The target is glutathione S-transferase D4 from Thoracicalcarea: MQYLVAVYGRPAFDHLYPAADHQRRATIDRLLQFDLGTLNRAILDYFDPVIHRGSAPDEAKANVLKQSLDYLDRFLEESGGEFVVGHRLSLADLALLATVSRLEAFNYRTESYQRLHTWKTRLQQTLPYYQECNAEGMAMFKEMLEQKKH

The starting design is a 73-residue minibinder: MKKIKLSFKQVVKFLMLFFQYAKIKGLSYDSAFYFFSLLNEYDAEEALDLFEKKYGKDSEEFKIGKEILKKVL

The site is mostly helical. The binder's first helix runs from target Phe13 and Pro128, across a hydrophobic patch at target Leu91, Leu94 and Ala95, past target Cys133 to target Met140. Its second helix faces target Phe13, Tyr17, Leu32 and Asp35. All structures and effects on binding described here are computed, not measured.

Each candidate is built from the reference, the best design so far. Residues belong to the binder unless assigned to the target.

## Candidate 1

The mutations are serine 7 to threonine, phenylalanine 8 to tyrosine, phenylalanine 33 to proline and asparagine 40 to aspartate. Their predicted effect on binding is an improvement, and all four enter the reference. In the first helix, Tyr8 keeps target Phe13 and adds target His15 and Leu16. In the second, Asp40 forms a salt bridge with target Arg10. Either gain may outweigh Pro33 losing target Leu91.

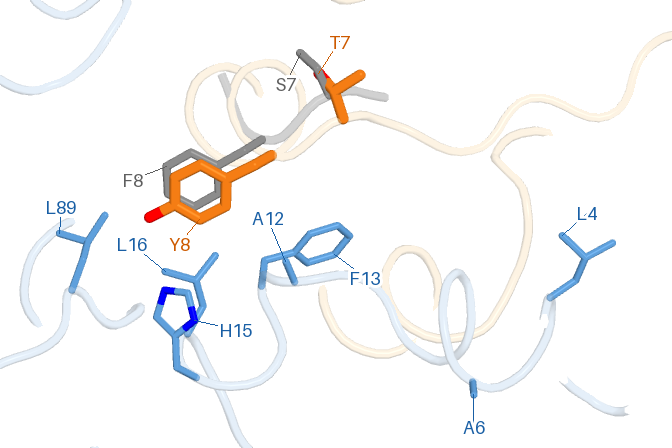
Phenylalanine 8 to tyrosine and serine 7 to threonine near target Phe13, His15 and Leu16, with old side chains gray, new ones orange and target residues blue. These views use one predicted model apiece and draw its polar contacts as dashes; only those that persist from model to model count as bonds in the text.

## Candidate 2

Once valine 12 to alanine, leucine 17 to glycine, phenylalanine 19 to leucine and isoleucine 24 to valine are introduced, predicted binding becomes far weaker. All four shrink first-helix side chains, and the binder shifts. Ala12 loses target Pro128, while Val24 retains only target Phe141. Lost hydrophobic packing is a likely cause, and glycine may also loosen the helix.

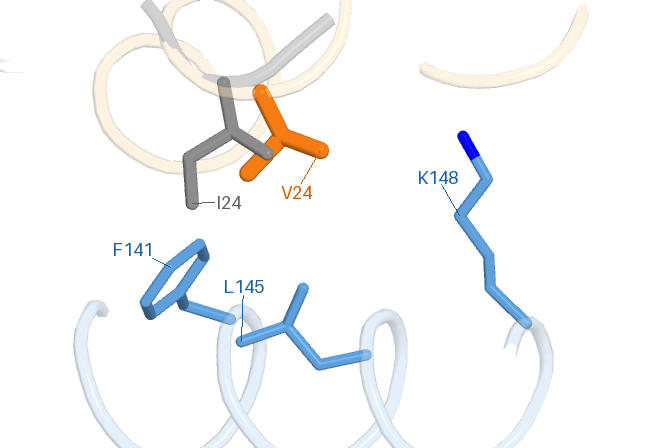
Isoleucine 24 to valine near target Phe141, with the old binder laid onto the new pose.

## Candidate 3

Following lysine 13 to leucine, phenylalanine 19 to valine, proline 33 to asparagine and lysine 71 to glutamate, computed affinity turns out much lower. The lysines' salt bridges to target Glu132 and Glu136 disappear, and Glu71, in the fourth helix, now faces a like charge. Val19 reaches only target Ala95, so both charge and packing may contribute.

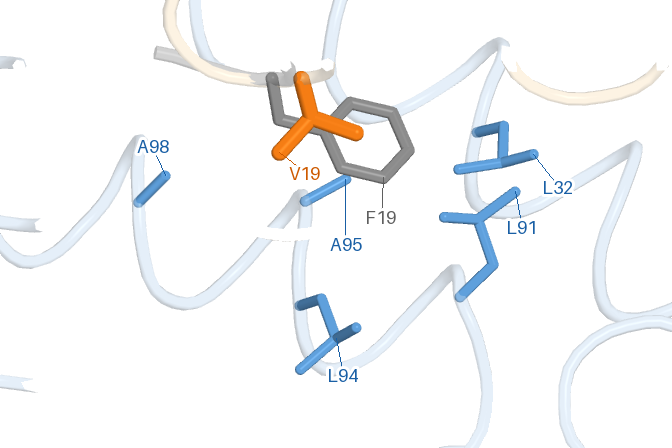
Phenylalanine 19 to valine near target Leu32, Leu94 and Ala95.

## Candidate 4

Together, lysine 5 to phenylalanine, valine 12 to glutamate, phenylalanine 19 to leucine and serine 37 to tyrosine seem strongly unfavorable to predicted binding. Glu12 hydrogen-bonds to target His15 and Tyr129 but lies against target Leu16 and Leu89, where burying a charge is probably costly. The binder moves, and Tyr8 loses target Phe13 and Leu16.

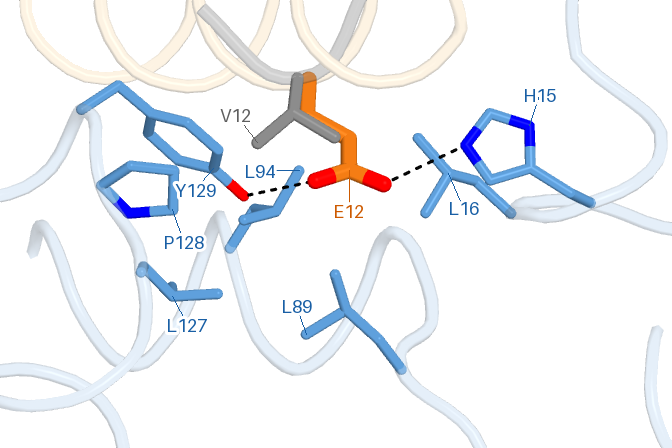
Valine 12 to glutamate near target His15, Leu16 and Tyr129.

## Candidate 5

Introducing valine 11 to tyrosine, phenylalanine 19 to leucine, isoleucine 24 to proline and phenylalanine 36 to leucine keeps predicted affinity about level, and the reference stands. Leu19 still covers the hydrophobic patch. Pro24 and Leu36 give up nearly all contact, perhaps offset by Tyr11 reaching target Leu16. Leu19 alone therefore seems unlikely to explain candidates 2 and 4.

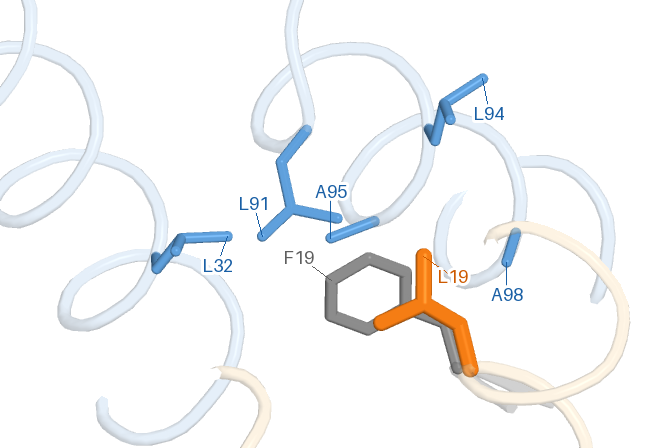
Phenylalanine 19 to leucine near target Leu91, Leu94 and Ala95.

## Candidate 6

This variant carries leucine 6 to threonine, tyrosine 8 to leucine, lysine 13 to arginine and tyrosine 29 to leucine. It is predicted to be much the weaker binder. Leu8 trades target Phe13, His15 and Leu16 for the target's own Tyr8. Arg13 preserves the bridge to target Glu132, so the lost aromatic rings are the more plausible cause.

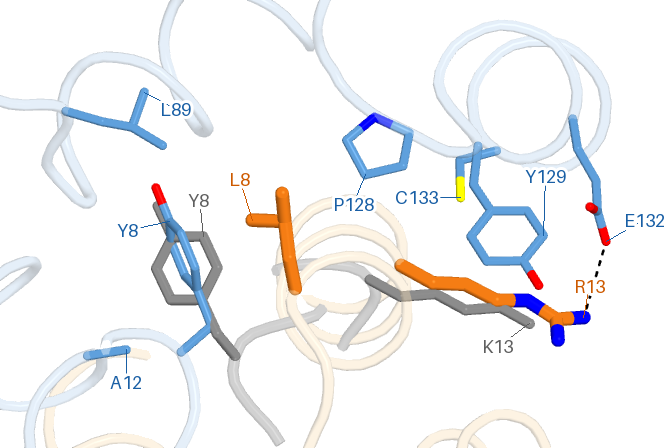
Tyrosine 8 to leucine and lysine 13 to arginine near target Tyr8, Tyr129 and Glu132.

## Candidate 7

The predicted effect of valine 11 to tyrosine, tyrosine 21 to leucine, tyrosine 29 to tryptophan and phenylalanine 36 to tryptophan is a large reduction in binding. Leu21 cannot hydrogen-bond to target Glu136 as tyrosine does. Yet Trp29 touches more of the target and Trp36 keeps the same partners, so the contacts explain the drop poorly.

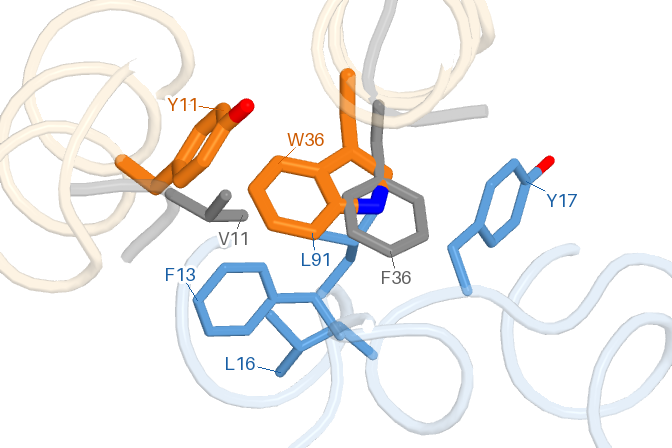
Phenylalanine 36 to tryptophan and valine 11 to tyrosine near target Phe13, Leu16 and Tyr17.

## Candidate 8

Once tyrosine 8 to phenylalanine and valine 12 to isoleucine are introduced, modelled binding is neither tighter nor weaker, and neither mutation is kept. Phe8 holds target Phe13 but loses target His15 and Leu16, while Ile12 meets target Pro128 just as valine does. Preserving the ring and the branched side chain may be enough.

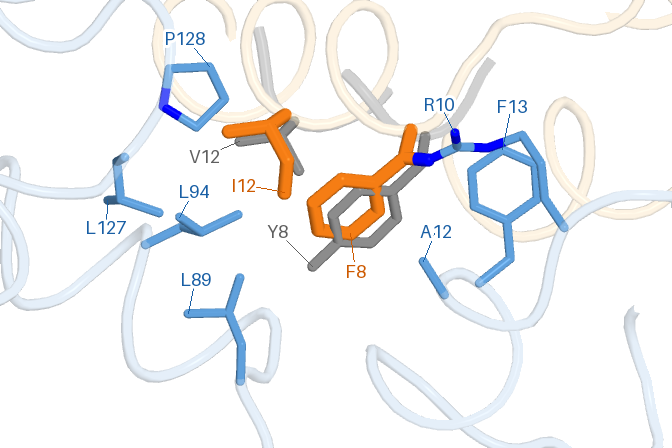
Tyrosine 8 to phenylalanine and valine 12 to isoleucine near target Phe13 and Pro128.

## Candidate 9

After methionine 16 to valine and proline 33 to valine, predicted affinity turns out far lower. The long, flexible Met16 reaches target Leu127, Tyr129, Tyr130 and Cys133, whereas valine touches only the last. That lost reach probably matters, although Val33 also lets go of target Leu32.

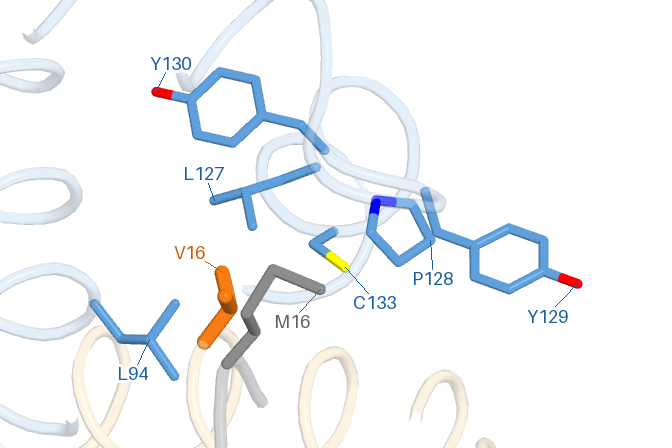
Methionine 16 to valine near target Tyr129, Tyr130 and Cys133.

## Candidate 10

Placed in the reference, lysine 5 to glycine, leucine 17 to methionine, proline 33 to phenylalanine and aspartate 40 to asparagine seem unfavorable to computed binding. Neutral Asn40 gives up the bridge to target Arg10, and Met17 loses target Glu136. Phe33 regains target Leu91, apparently without compensating.

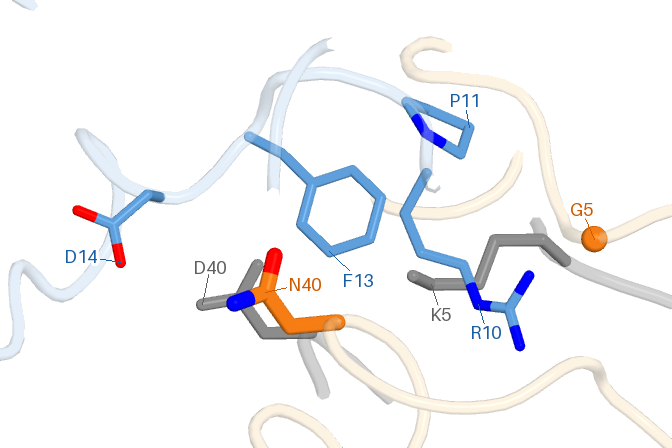
Aspartate 40 to asparagine and lysine 5 to glycine near target Arg10 and Phe13.

## Candidate 11

Introducing valine 12 to isoleucine and proline 33 to isoleucine raises predicted affinity, and both enter the reference. Ile12 adds target Leu16 and Leu94 to its contact with target Pro128. Ile33 keeps target Tyr17 and exchanges target Leu32 for Leu91. Fuller hydrophobic packing is a plausible reason. Since candidate 8 also carries Ile12 without a gain, any benefit may depend on the surrounding residues.

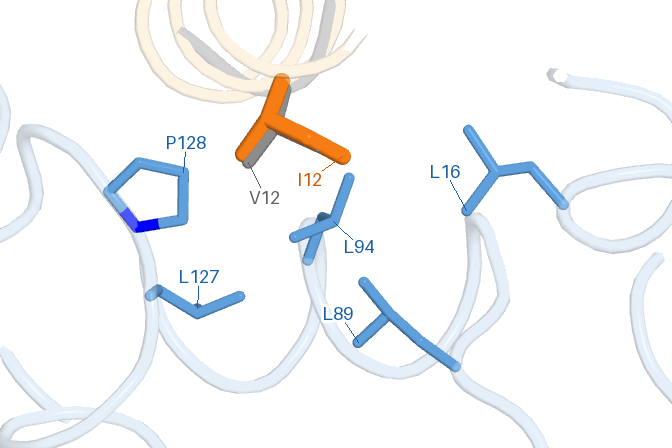
Valine 12 to isoleucine near target Leu16, Leu94 and Pro128.

## Candidate 12

Built from the new reference with tyrosine 8 to valine, leucine 15 to isoleucine, methionine 16 to valine and aspartate 40 to methionine, this variant is predicted to be the weaker binder. Val8 loses the hydrogen bond to target His15, Ile15 loses target Leu94, and Val16 leaves target Tyr129, Tyr130 and Cys133. These beta-branched side chains may lack the necessary reach.

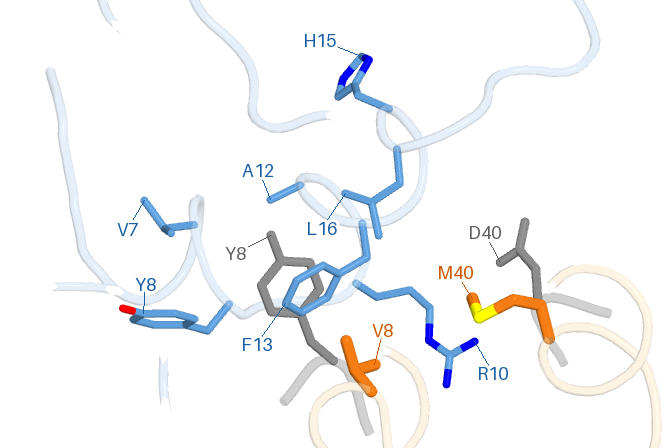
Tyrosine 8 to valine and aspartate 40 to methionine near target Phe13 and His15.

## Candidate 13

The predicted effect of glutamine 10 to glutamate and phenylalanine 36 to methionine is neutral, leaving the reference in place. Gln10 only grazes target Tyr129, so it has little to lose. Met36 drops target Leu16 but stays against target Phe13, suggesting that a ring is optional here.

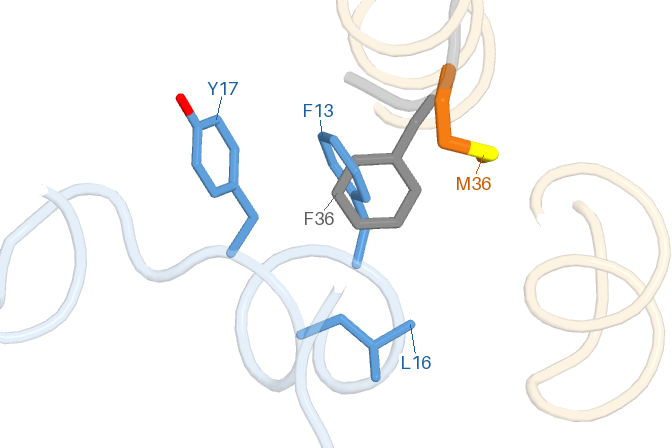
Phenylalanine 36 to methionine near target Phe13 and Leu16.

## Candidate 14

With tyrosine 8 to phenylalanine, lysine 9 to phenylalanine, isoleucine 24 to valine and tyrosine 29 to serine, expected binding becomes weaker. In this reference, Tyr29 lies against target Leu32, Leu36 and Ala95 and hydrogen-bonds to target Asp35. The short serine hardly reaches that surface, making it a likelier cause than Val24, which keeps its partners.

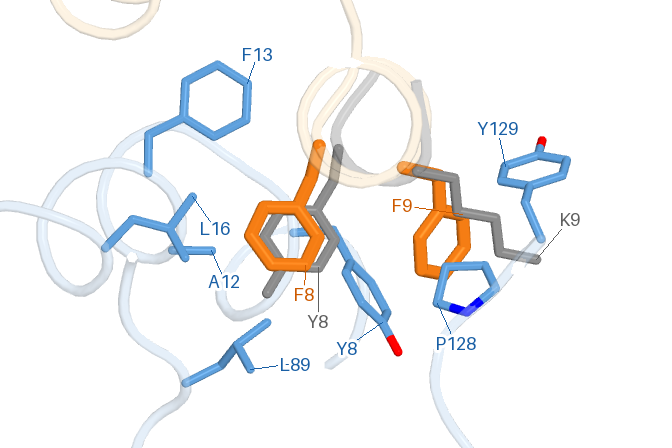
Tyrosine 8 to phenylalanine and lysine 9 to phenylalanine near target Phe13 and Pro128.

## Candidate 15

Following tyrosine 21 to arginine and phenylalanine 36 to methionine, computed affinity is essentially unchanged, so the reference stays. Arg21 replaces the hydrogen bond to target Glu136 with a salt bridge and still rests on target Met140, apparently an even trade. Met36 again retains target Phe13.

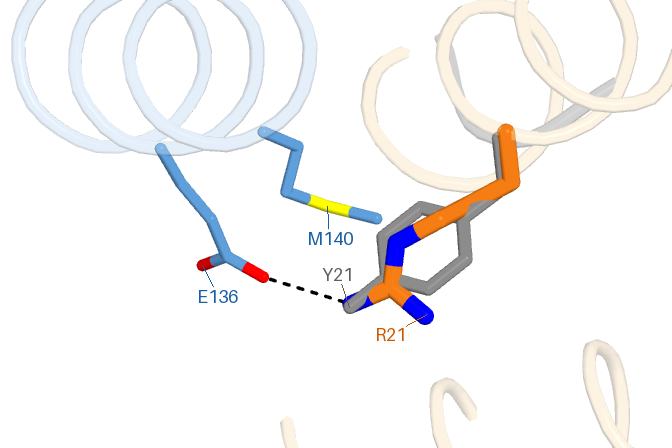
Tyrosine 21 to arginine near target Glu136 and Met140.

## Candidate 16

The combination of lysine 5 to aspartate, lysine 9 to arginine, methionine 16 to alanine and phenylalanine 19 to methionine seems highly unfavorable to predicted binding. Ala16 makes no lasting contact, and Met19 loses target Leu94. A new salt bridge from loop residue Asp5 to target Arg10 apparently cannot replace this central packing.

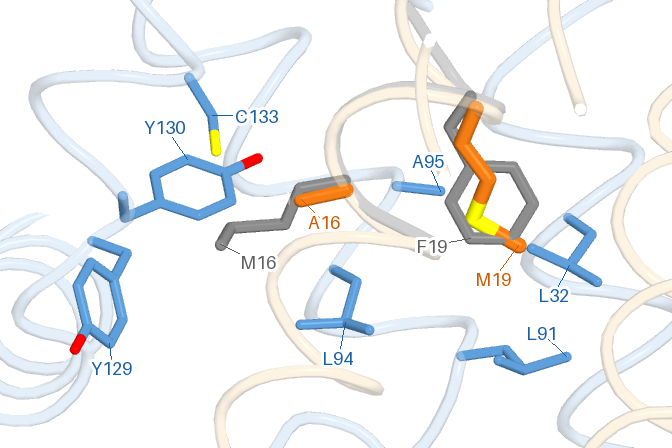
Phenylalanine 19 to methionine and methionine 16 to alanine near target Leu94, Tyr130 and Cys133.

## Candidate 17

Introducing lysine 9 to glutamate and aspartate 40 to glutamate roughly maintains predicted affinity, and neither is carried forward. Glu9 still touches target Pro128, and Glu40 target Phe13. Neither position forms a salt bridge in this reference, which may explain why even a charge reversal is tolerated.

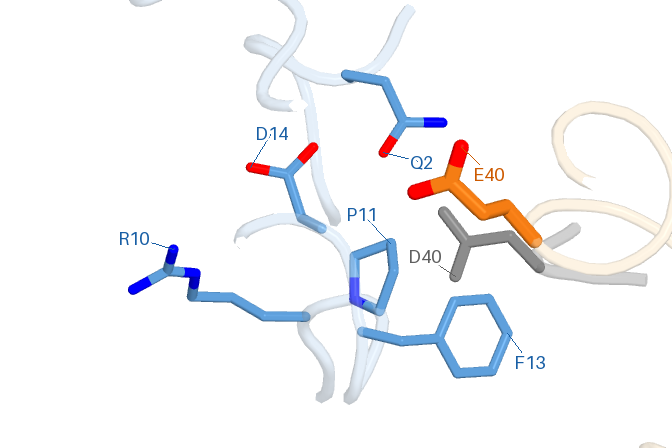
Aspartate 40 to glutamate near target Arg10, Phe13 and Asp14.

## Candidate 18

The variant with serine 28 to methionine and tyrosine 29 to histidine is predicted to be neither stronger nor weaker, and the reference stands. Met28 settles against target Leu36. His29 keeps target Leu32 and Leu36 and the hydrogen bond to target Asp35, so another polar ring seems able to do tyrosine's job.

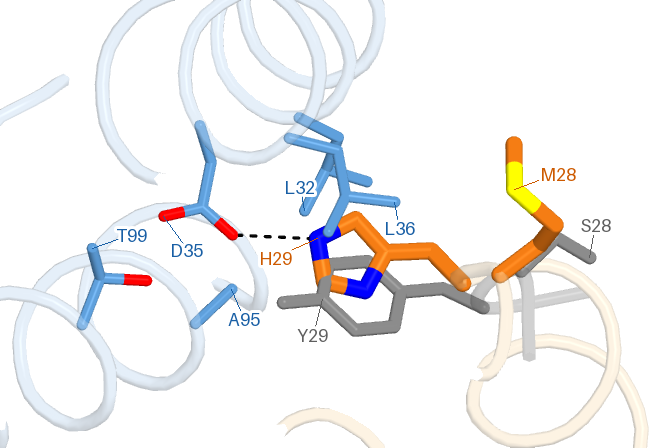
Tyrosine 29 to histidine and serine 28 to methionine near target Leu32, Asp35 and Leu36.

## What the predictions favor

The best design overall is candidate 11: MKKIKLTYKQVIKFLMLFFQYAKIKGLSYDSAIYFFSLLDEYDAEEALDLFEKKYGKDSEEFKIGKEILKKVL

It differs from the start by Thr7, Tyr8, Ile12, Ile33 and Asp40. It is predicted to bind far better, with a confidently modelled interface.

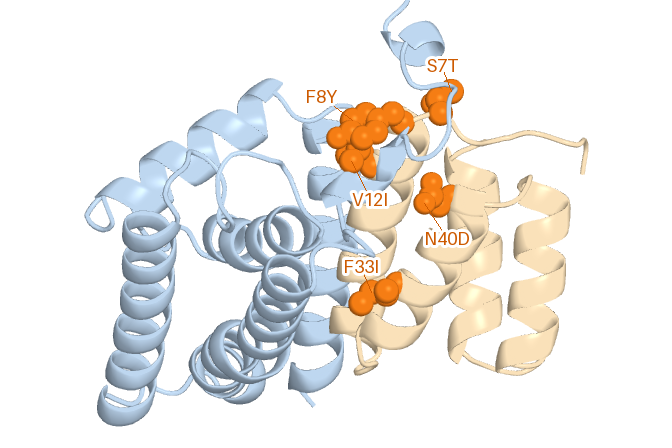
The final complex, with the target pale blue, the binder pale orange and side chains that differ from the start as orange spheres.

Because mutations always come in groups, preferences at single positions are inferences. The predictions favor a hydrophobic face on the first helix: Ile12 and Leu15 against the target's leucines, a long Met16 reaching target Tyr130 and Cys133, and phenylalanine or leucine at 19. On the second helix, they favor a polar ring at 29 beside target Asp35, and Ile33 when paired with Ile12.

Around this core, they favor an aromatic residue at 8 and lysines at 13 and 71 facing target Glu132 and Glu136. Lys23 bridges to target Asp35 but is never varied. Positions 9, 10, 21, 28, 36 and 40 each tolerate some substitution. The changes to avoid are shortening Met16, shrinking several first-helix side chains together, placing a charge at 12, putting leucine, serine or tryptophan at 29, and setting an acid against target Glu136.